The target is an SMI1/KNR4 family protein from Pseudomonadota, possibly a single domain of it.

Target sequence: MRRYHSHLGRDIVLTGGSARDLAPGQFGVLAIDGGAGGWSVVHKGPDGEVVELNNEMHFELPEEALGFVKELIGLMASEDPAA

Starting antibody Fv, numbered sequentially along each chain: VH: EVQLQQSGPELVKPGASVKMSCKASGYNFTRHYLHWVKQKPGQGLEWIGYIRFKDGSTKYNEKFKGKATLTSDKSSSTAYMELSSLTSEDSAVYYCARMFRSYYWGQGTLVTVSA VL: DIVMTQSPATLSVTPGDRVSLSCRASQSLLLLIHWYRQKSHESPRLLIKYTKVSLSGIPSRFSGSGSGSDFTLSINSVEPEDVGVYYCQNALNPPYTFGSGTKLEIK

Co-folded model of the target and the binder:
């Protein structure tokens, strides 16, 4: 089951499945072992390439992982270039 | 309030092993990763690896595989690092640290390898 | 392994100077870089996480910037207590490598 969150116009998908549940450009919060192994954070690029952002250092709670992604999205938004 | 207390300095001979400790207090350590860092005198920082208290899982910098072994004891809130087959290149201060989501460092354990 | 290249190796300054310390990564870090200061005979202290997020208690004269693989730690007006070695760290994926450091000293 996929859950959708939005932060500053960017999509975050919370899922018990895999990065296959993500569309290009989305962030994912992925359950490991149904959550018993923690939660990982990924980004799917525009070309479909998936980068794990905290590989092997999983969050214990999905709220922690979601909070990290929202913080990162906020930092990326502050890099908005002046034209 | 949060403390990482490391064991005292060690003077050891080449070829021996040494085991040092890092005791965590003042927080719920079972949810966290404990990192280890090497610093040779007058030199920079090298990441050795981490251990997760919850399940004892580890990750090593490939450079330190076979040299360093990380273990933990949940009942005493203590993590350990053992260095094997010591040479003069292992003479350094070794830090334990929480990184990335909370940021506390131990005071360091000095290891001196001397013939 | 991600290589972190810091420059300059040593920076000698006068109090009040504005300084910039460079850190370049061998690949993009998606803003996942940390900066530490280590004073003589002390453990490293985290100053800036995730490129530009200051930790509680860090003086406002410290700021971080950068994107992709090029990152900068800036000190707006150096004070004598800022003497030490500054390290950047890859925070994206293990091994979580450090740069070689920039030593900041007062003339």
């Amino acid at each position: 089951m996929r859950r959708y969150h939005s932060h500053l116009g960017r999509d975050i998908v919370l899922t018990g499945g895999s990065a296959r549940d993500l569309a290009p450009g989305q962030f994912g919060v992925l359950a490991i072992d149904g959550g018993a192994g923690g939660w990982s954070v990924v980004h799917k690029g525009p070309d479909g390439e998936v980068v794990e952002l905290n590989n092997e250092m999983h969050f214990e709670l999905p709220e922690e992982a979601l909070g990290f992604v929202k913080e990162l999205i906020g930092l990326m938004a502050s890099e908005d270039p002046a034209a | 309030e949060v403390q990482l207390q490391q064991s005292g300095p060690e003077l050891v001979k080449p070829g021996a092993s040494v085991k040092m400790s890092c005791k965590a207090s003042g927080y719920n350590f079972t949810r966290h990763y404990l990192h280890w860092v090497k610093q040779k005198p007058g030199q920079g920082l090298e990441w050795i690896g981490y251990i997760r208290f919850k399940d004892g899982s580890t990750k090593y910098n490939e450079k330190f595989k076979g040299k360093a072994t990380l273990t933990s004891d949940k009942s005493s809130s203590t993590a350990y690092m053992e260095l094997s087959s010591l040479t003069s290149e292992d003479s350094a201060v070794y830090y334990c640290a929480r990184m990335f989501r909370s940021y506390y460092w131990g005071q360091g354990t000095l290891v001196t390898v001397s013939a | 392994d991600i290589v972190m290249t810091q420059s300059p190796a040593t920076l000698s300054v006068t109090p009040g100077d504005r300084v910039s310390l460079s850190c370049r990564a061998s690949q993009s870090l998606l803003l996942l870089i940390h900066w530490y200061r280590q004073k003589s005979h002390e453990s490293p202290r985290l100053l800036i996480k995730y490129t530009k997020v200051s930790l509680s208690g860090i003086p406002s004269r410290f700021s971080g910037s950068g994107s992709g693989s090029d990152f900068t730690l800036s000190i707006n007006s150096v004070e004598p207590e800022d003497v030490g070695v500054y390290y950047c760290q890859n925070a994206l994926n293990p091994p979580y490598t450090f740069g070689s450091g920039t030593k900041l000293e007062i003339k």

All structures and effects described here are computed predictions rather than measurements, and real binding may differ.

## Mutant 1: CDR-H3

Heavy-chain Phe100 rests against the target's Met57. How does Phe100Tyr affect the predicted favourability of binding? It goes down. Tyrosine still touches Met57, while heavy-chain Tyr50 loses that residue and heavy-chain Tyr33 gains the target's His58. The added hydroxyl finds no partner, but the contacts give no clear cause. The starting design remains the template for further mutations.

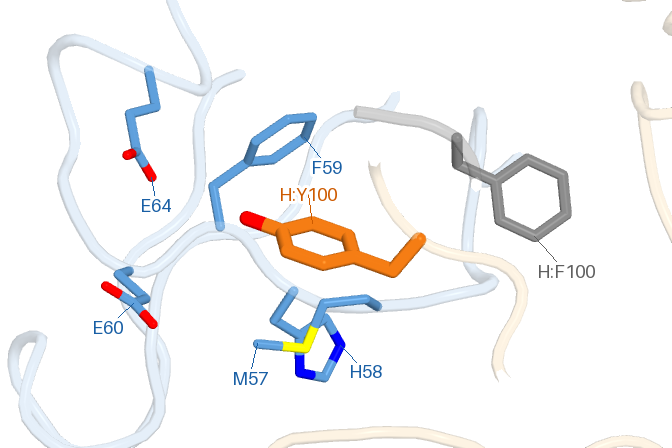
Heavy-chain Phe100Tyr near the target's Met57 and His58, with the old side chain gray, the new one orange and target residues blue. The close-ups each come from a single predicted structure, whose polar contacts are dashed; the text goes by what most predictions agree on, which may be fewer bonds.

## Mutant 2: CDR-L3

Light-chain Asn93 only grazes the target's Glu52 and Asn55. Does Asn93Lys make the modelled association less stable? No, it becomes more stable. Lysine forms a salt bridge with the target's Glu49 and lies against Val51, and the antibody shifts its pose. A long, positive side chain probably suits this acidic strand. This mutant becomes the template.

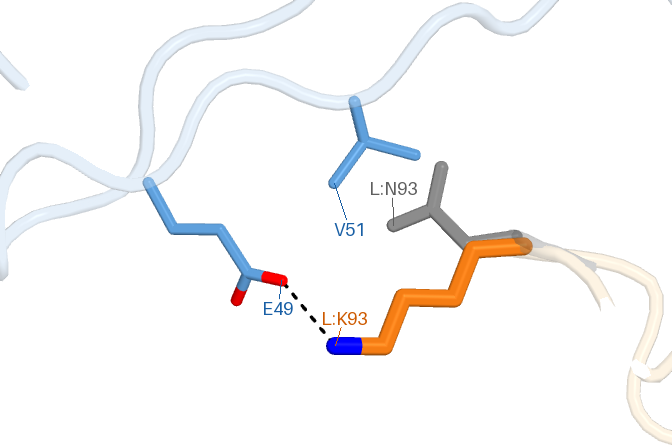
Light-chain Asn93Lys by the target's Glu49 and Val51, with the old binder overlaid on the new pose.

## Mutant 3: CDR-L1

Light-chain Leu31 lies on the target's helical residues Leu75, Met76 and Glu79. Leu31His: keep or toss? Toss; predicted binding worsens. Histidine retains Met76 and Glu79 but loses Leu75. A polar ring is probably a poorer match for this greasy surface than an aliphatic side chain.

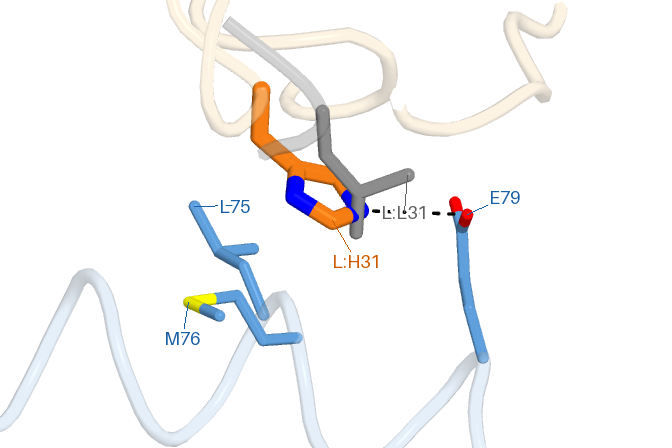
Light-chain Leu31His beside the target's Leu75, Met76 and Glu79.

## Mutant 4: CDR-L1

Light-chain Leu30 contacts the target's His43 and Met76, while light-chain Leu32 brushes Leu53 and Leu72. Does Leu30Ile/Leu32Phe leave predicted binding unchanged? No, it goes down, and the template stays. Phe32 sits more firmly on both leucines, but Ile30 has no steady contact. That loss may outweigh the gain, though the two effects cannot be separated.

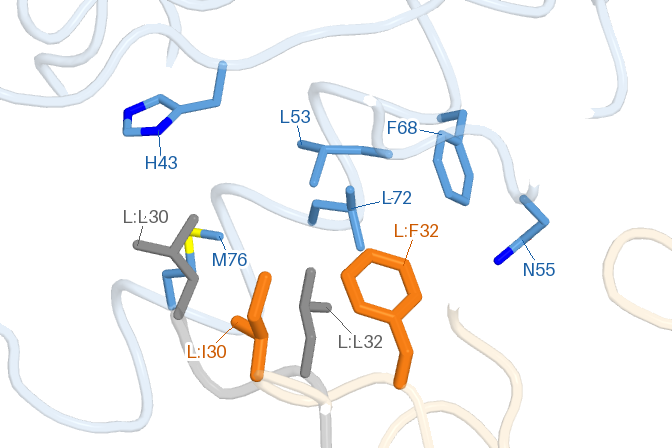
Light-chain Leu30Ile/Leu32Phe with the target's His43, Leu53, Leu72 and Met76.

## Mutant 5: CDR-H1 and CDR-H3

Heavy-chain Tyr33 spans the target's loop from Asn54 to Met57, and heavy-chain Phe100 now touches Asn55. What does Tyr33Val/Phe100Arg do to the modelled interaction? It loosens it, so both mutations are dropped. The new residues contact only the target's Glu56, and heavy-chain His35 and Arg52 lose hydrogen bonds. Valine probably covers too little of the loop, although arginine may share the blame.

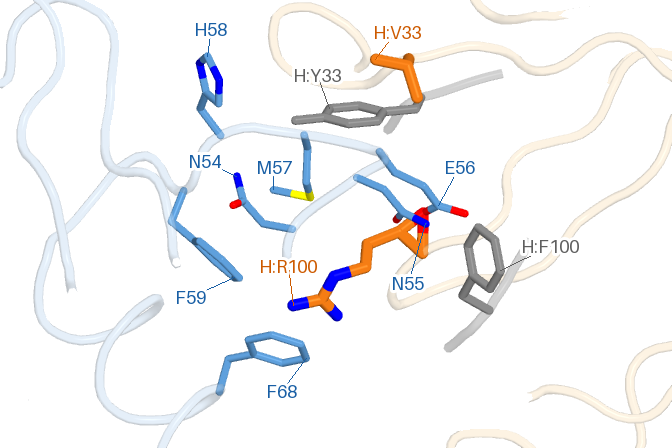
Heavy-chain Tyr33Val/Phe100Arg along the target's Asn54 to Phe59.

## Mutant 6: CDR-L3

Light-chain Lys93 pairs with the target's Glu49 and leans on Val51. How does Lys93Thr affect the computed favourability of binding? It falls. Threonine loses the salt bridge and hardly reaches Val51. Like asparagine, it is short and neutral, which suggests that length and charge matter here. Lysine stays.

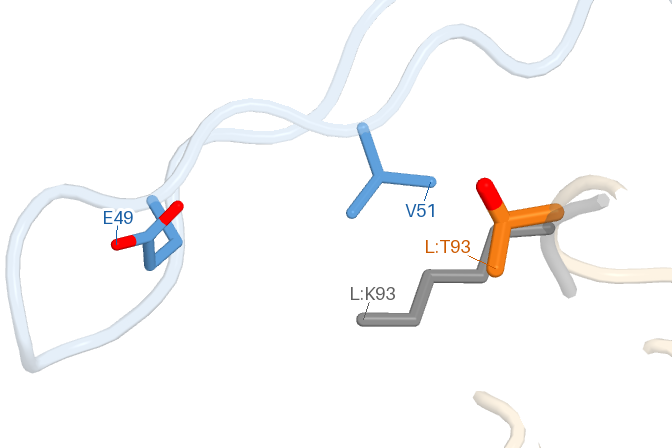
Light-chain Lys93Thr opposite the target's Glu49 and Val51.

## Mutant 7: CDR-L3

Light-chain Leu92 touches the target's Val51. Does Leu92Tyr destabilize the predicted complex? No, the complex becomes more stable. Tyrosine keeps Val51, adds Leu53 and hydrogen-bonds to the target's His43. It likely succeeds by covering a hydrophobic patch while offering a polar tip to the histidine. This mutant is the new template.

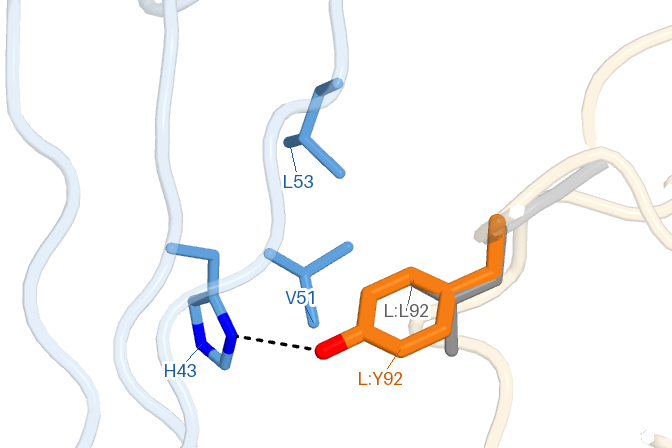
Light-chain Leu92Tyr among the target's His43, Val51 and Leu53.

## Mutant 8: CDR-H3 and CDR-L1

Heavy-chain Phe100 contacts the target's Asn55, and light-chain Leu31 contacts Leu75 and Met76. Phe100Gly/Leu31Val: keep or toss? Keep; predicted binding improves, and both enter the template.

Val31 preserves both helix contacts, while Gly100 scarcely meets the target. The target's Glu56 trades heavy-chain His32 and Arg98 for new partners: packing with heavy-chain Met99, a hydrogen bond with heavy-chain Tyr103 and a salt bridge with light-chain framework Lys49. Removing the ring may make room for this arrangement, but neither mutation is tested alone.

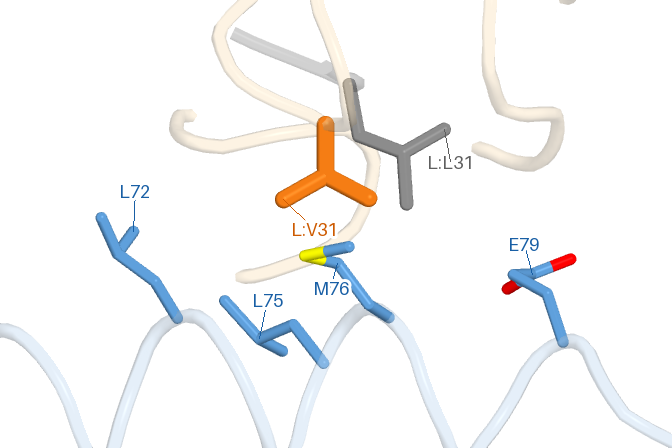
Light-chain Leu31Val against the target's Leu72, Leu75, Met76 and Glu79.

## Mutant 9: CDR-H1 and CDR-H3

Heavy-chain Tyr33 covers the target's loop and hydrogen-bonds to Asn54, while heavy-chain Tyr103 hydrogen-bonds to Glu56. Does Tyr33Phe/Tyr103Met leave predicted binding unchanged? Yes, roughly, so the template stays. Phe33 covers Asn55 through His58, and Met103 makes no lasting contact. Both hydroxyls seem dispensable, though a new salt bridge from heavy-chain Arg52 to the target's Glu52 may compensate.

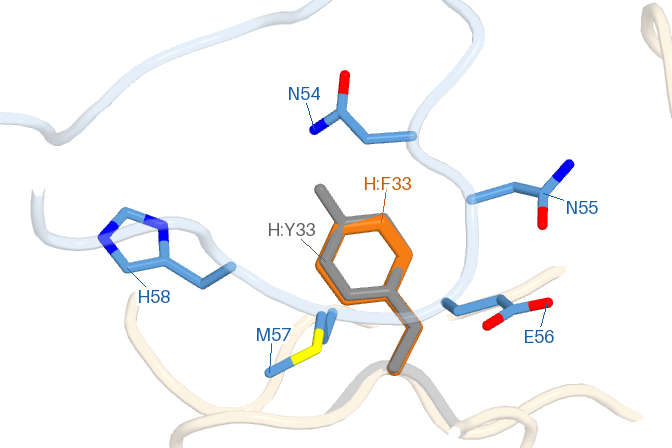
Heavy-chain Tyr33Phe along the target's Asn54 to His58.

## Mutant 10: CDR-H1

Heavy-chain His32 skims the target's Glu56 and Met57. What does His32Tyr do to the modelled interaction? Nothing notable, and histidine stays. Tyrosine settles on Met57 and heavy-chain Lys54 gains a salt bridge with the target's Glu60, but heavy-chain Arg31 loses a hydrogen bond to His58. These changes may cancel.

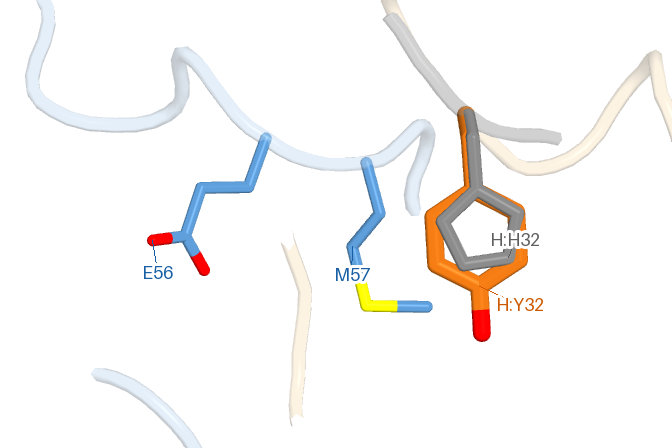
Heavy-chain His32Tyr near the target's Glu56 and Met57.

## Mutant 11: CDR-H1

Heavy-chain Tyr33 lies along the target's Asn54 to Met57, with a backbone hydrogen bond to Glu56. How does Tyr33Arg affect the predicted favourability of binding? It drops, and tyrosine stays. Arginine makes a salt bridge with the target's Glu52 but abandons the loop, and heavy-chain His35 loses Asn55. An ion pair apparently cannot replace the ring's broad contact.

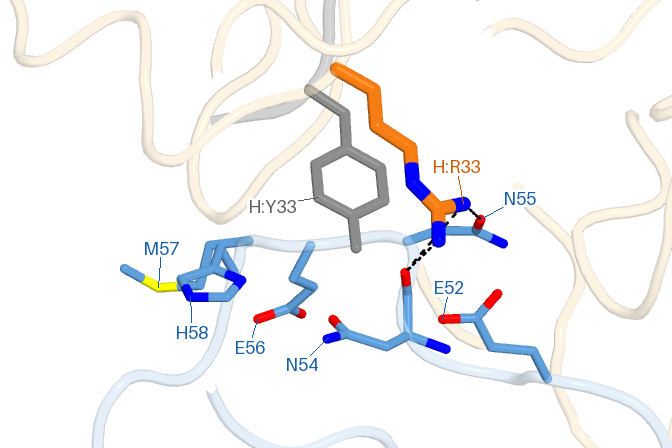
Heavy-chain Tyr33Arg with the target's Glu52 and Asn54 to His58.

## Mutant 12: CDR-H3

Heavy-chain Met99 rests on the target's Glu56. Does Met99Gly make the modelled association less stable? No, stability is about the same. Glycine is left with only a glancing contact, so methionine's packing against this charged residue probably adds little. The template is unchanged.

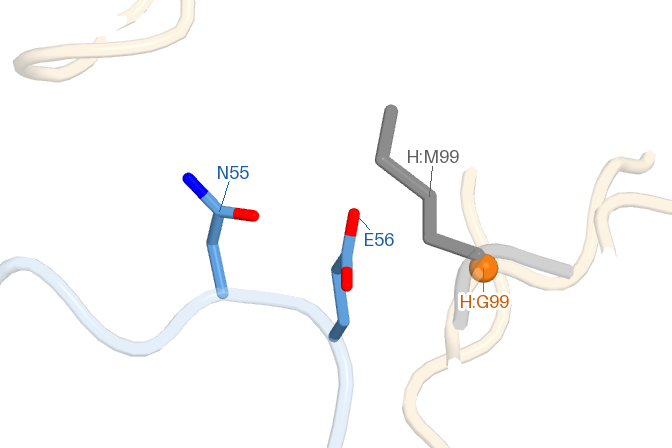
Heavy-chain Met99Gly beside the target's Asn55 and Glu56.

## Mutant 13: CDR-H3 and CDR-L2

Heavy-chain Tyr103 and light-chain Tyr50 both hydrogen-bond to the target's Glu56, and Tyr50 also covers Phe68, Leu72 and Leu75. Tyr103Asn/Tyr50Asp: keep or toss? Either; predicted binding is about the same, and the tyrosines stay. Asn103 has no steady contact and Asp50 touches only Leu75. Heavy-chain Arg101 gains a salt bridge with the target's Glu71, but the contacts do not explain why so much loss is tolerated.

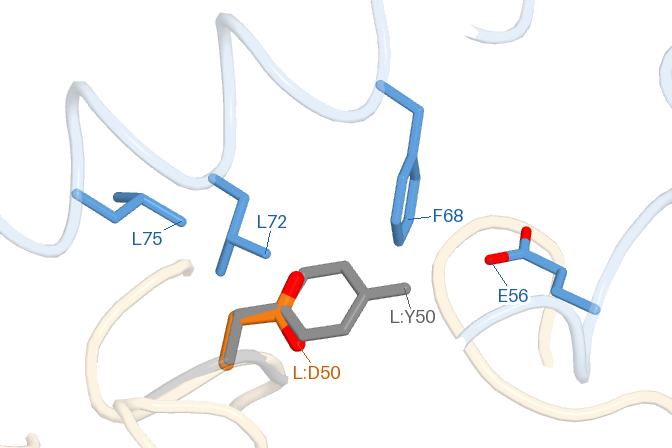
Light-chain Tyr50Asp facing the target's Glu56, Phe68, Leu72 and Leu75.

## Mutant 14: CDR-L3

Light-chain Ala91 hydrogen-bonds through its backbone to the target's Asn55. Does Ala91Leu leave predicted binding unchanged? Yes, essentially. Leucine makes the same bond, as a backbone contact readily allows. The target's Glu56 switches partners to heavy-chain Arg98 and Arg101, apparently an even trade. Alanine stays.

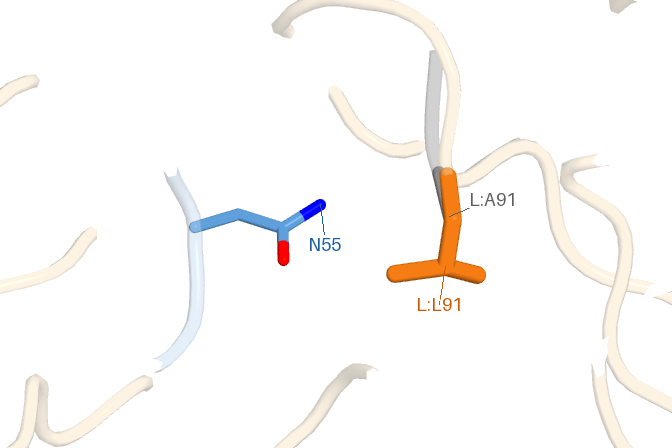
Light-chain Ala91Leu next to the target's Asn55.

## Mutant 15: CDR-L1

Light-chain Leu32 contacts the target's Leu72. What does Leu32Ile do to the modelled interaction? Very little. Isoleucine keeps Leu72 and adds Leu53, while heavy-chain Arg52 loses its hydrogen bond to the target's His58. Either aliphatic side chain seems to suit this patch, and the template keeps leucine.

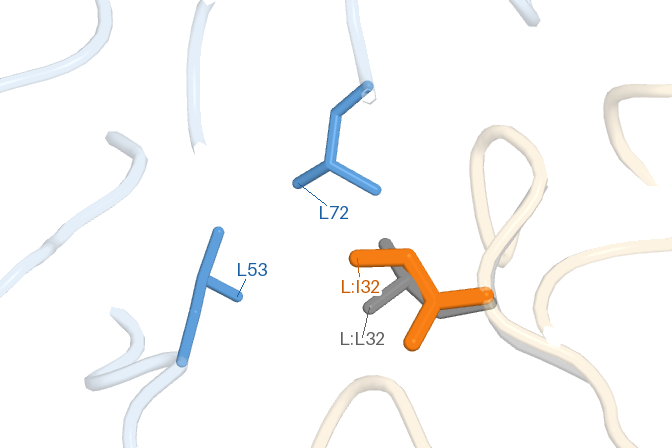
Light-chain Leu32Ile by the target's Leu53 and Leu72.

## Mutant 16: CDR-L1

Light-chain Ile33 makes no lasting contact with the target. How does Ile33Leu affect the computed favourability of binding? It is about the same, probably because leucine also stays off the interface. Light-chain Lys52 exchanges its salt bridge with the target's Glu79 for backbone hydrogen bonds to Leu75 and Ser78. Isoleucine stays.

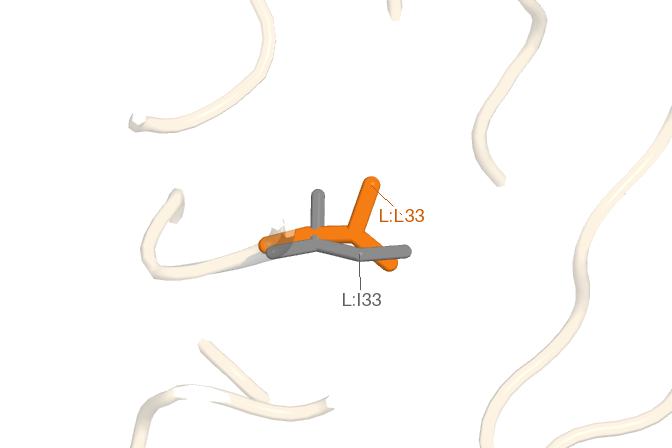
Light-chain Ile33Leu, with no target residue close enough to draw.

## Mutant 17: CDR-L1 and CDR-L3

Light-chain Leu30 touches the target's Phe27, His43 and Met76, while light-chain Tyr92 hydrogen-bonds to His43 and covers Val51 and Leu53. Does Leu30Ile/Tyr92Val make the predicted association less stable? Yes, far less, and both are rejected. Ile30 loses Phe27, and Val92 loses the hydrogen bond and barely reaches the strand. Losing tyrosine probably matters, given mutant 7, but Leu30Ile appears in two weaker predicted complexes and may contribute.

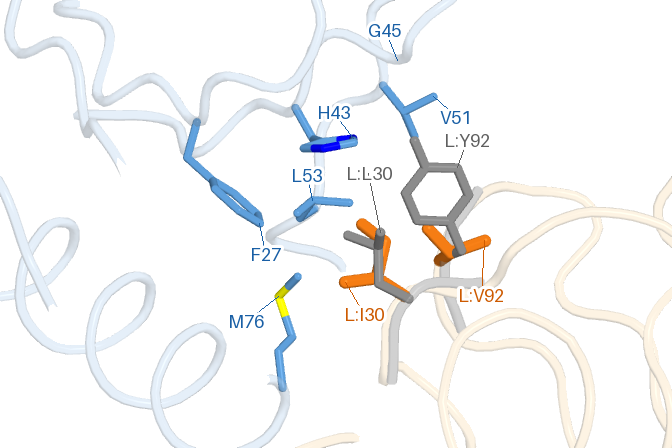
Light-chain Leu30Ile/Tyr92Val with the target's Phe27, His43, Val51, Leu53 and Met76.

## What the predictions favor

The best design is mutant 8, carrying heavy-chain Phe100Gly and light-chain Leu31Val/Leu92Tyr/Asn93Lys. It is predicted to bind far better than the starting design, with a confidently modelled interface.

Final sequence: VH: EVQLQQSGPELVKPGASVKMSCKASGYNFTRHYLHWVKQKPGQGLEWIGYIRFKDGSTKYNEKFKGKATLTSDKSSSTAYMELSSLTSEDSAVYYCARMGRSYYWGQGTLVTVSA VL: DIVMTQSPATLSVTPGDRVSLSCRASQSLLVLIHWYRQKSHESPRLLIKYTKVSLSGIPSRFSGSGSGSDFTLSINSVEPEDVGVYYCQNAYKPPYTFGSGTKLEIK

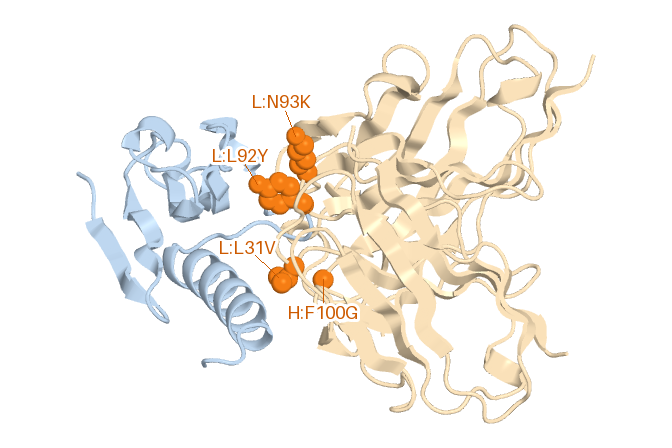
The final complex, with the target pale blue, the binder pale orange and side chains that differ from the start as orange spheres.

The clearest preferences face the target's strands. The predictions favor a long, positive side chain at light-chain 93 to reach Glu49, and tyrosine at light-chain 92 to cover Val51 and Leu53 and hydrogen-bond to His43. Against the target's Leu72, Leu75 and Met76, they favor aliphatic residues: leucine at light-chain 30, valine or leucine at 31, and leucine or isoleucine at 32.

The target's Asn54 to His58 loop is best served by an aromatic ring at heavy-chain 33. Glycine at heavy-chain 100 is favored, at least together with light-chain Val31, while the target's Glu56 accepts several sets of partners.

The predictions argue against short, neutral residues at light-chain 93, histidine at light-chain 31, arginine at heavy-chain 33 and tyrosine at heavy-chain 100. Valine at heavy-chain 33 or light-chain 92, isoleucine at light-chain 30, phenylalanine at light-chain 32 and arginine at heavy-chain 100 are also suspect, though each is seen only in a double mutant.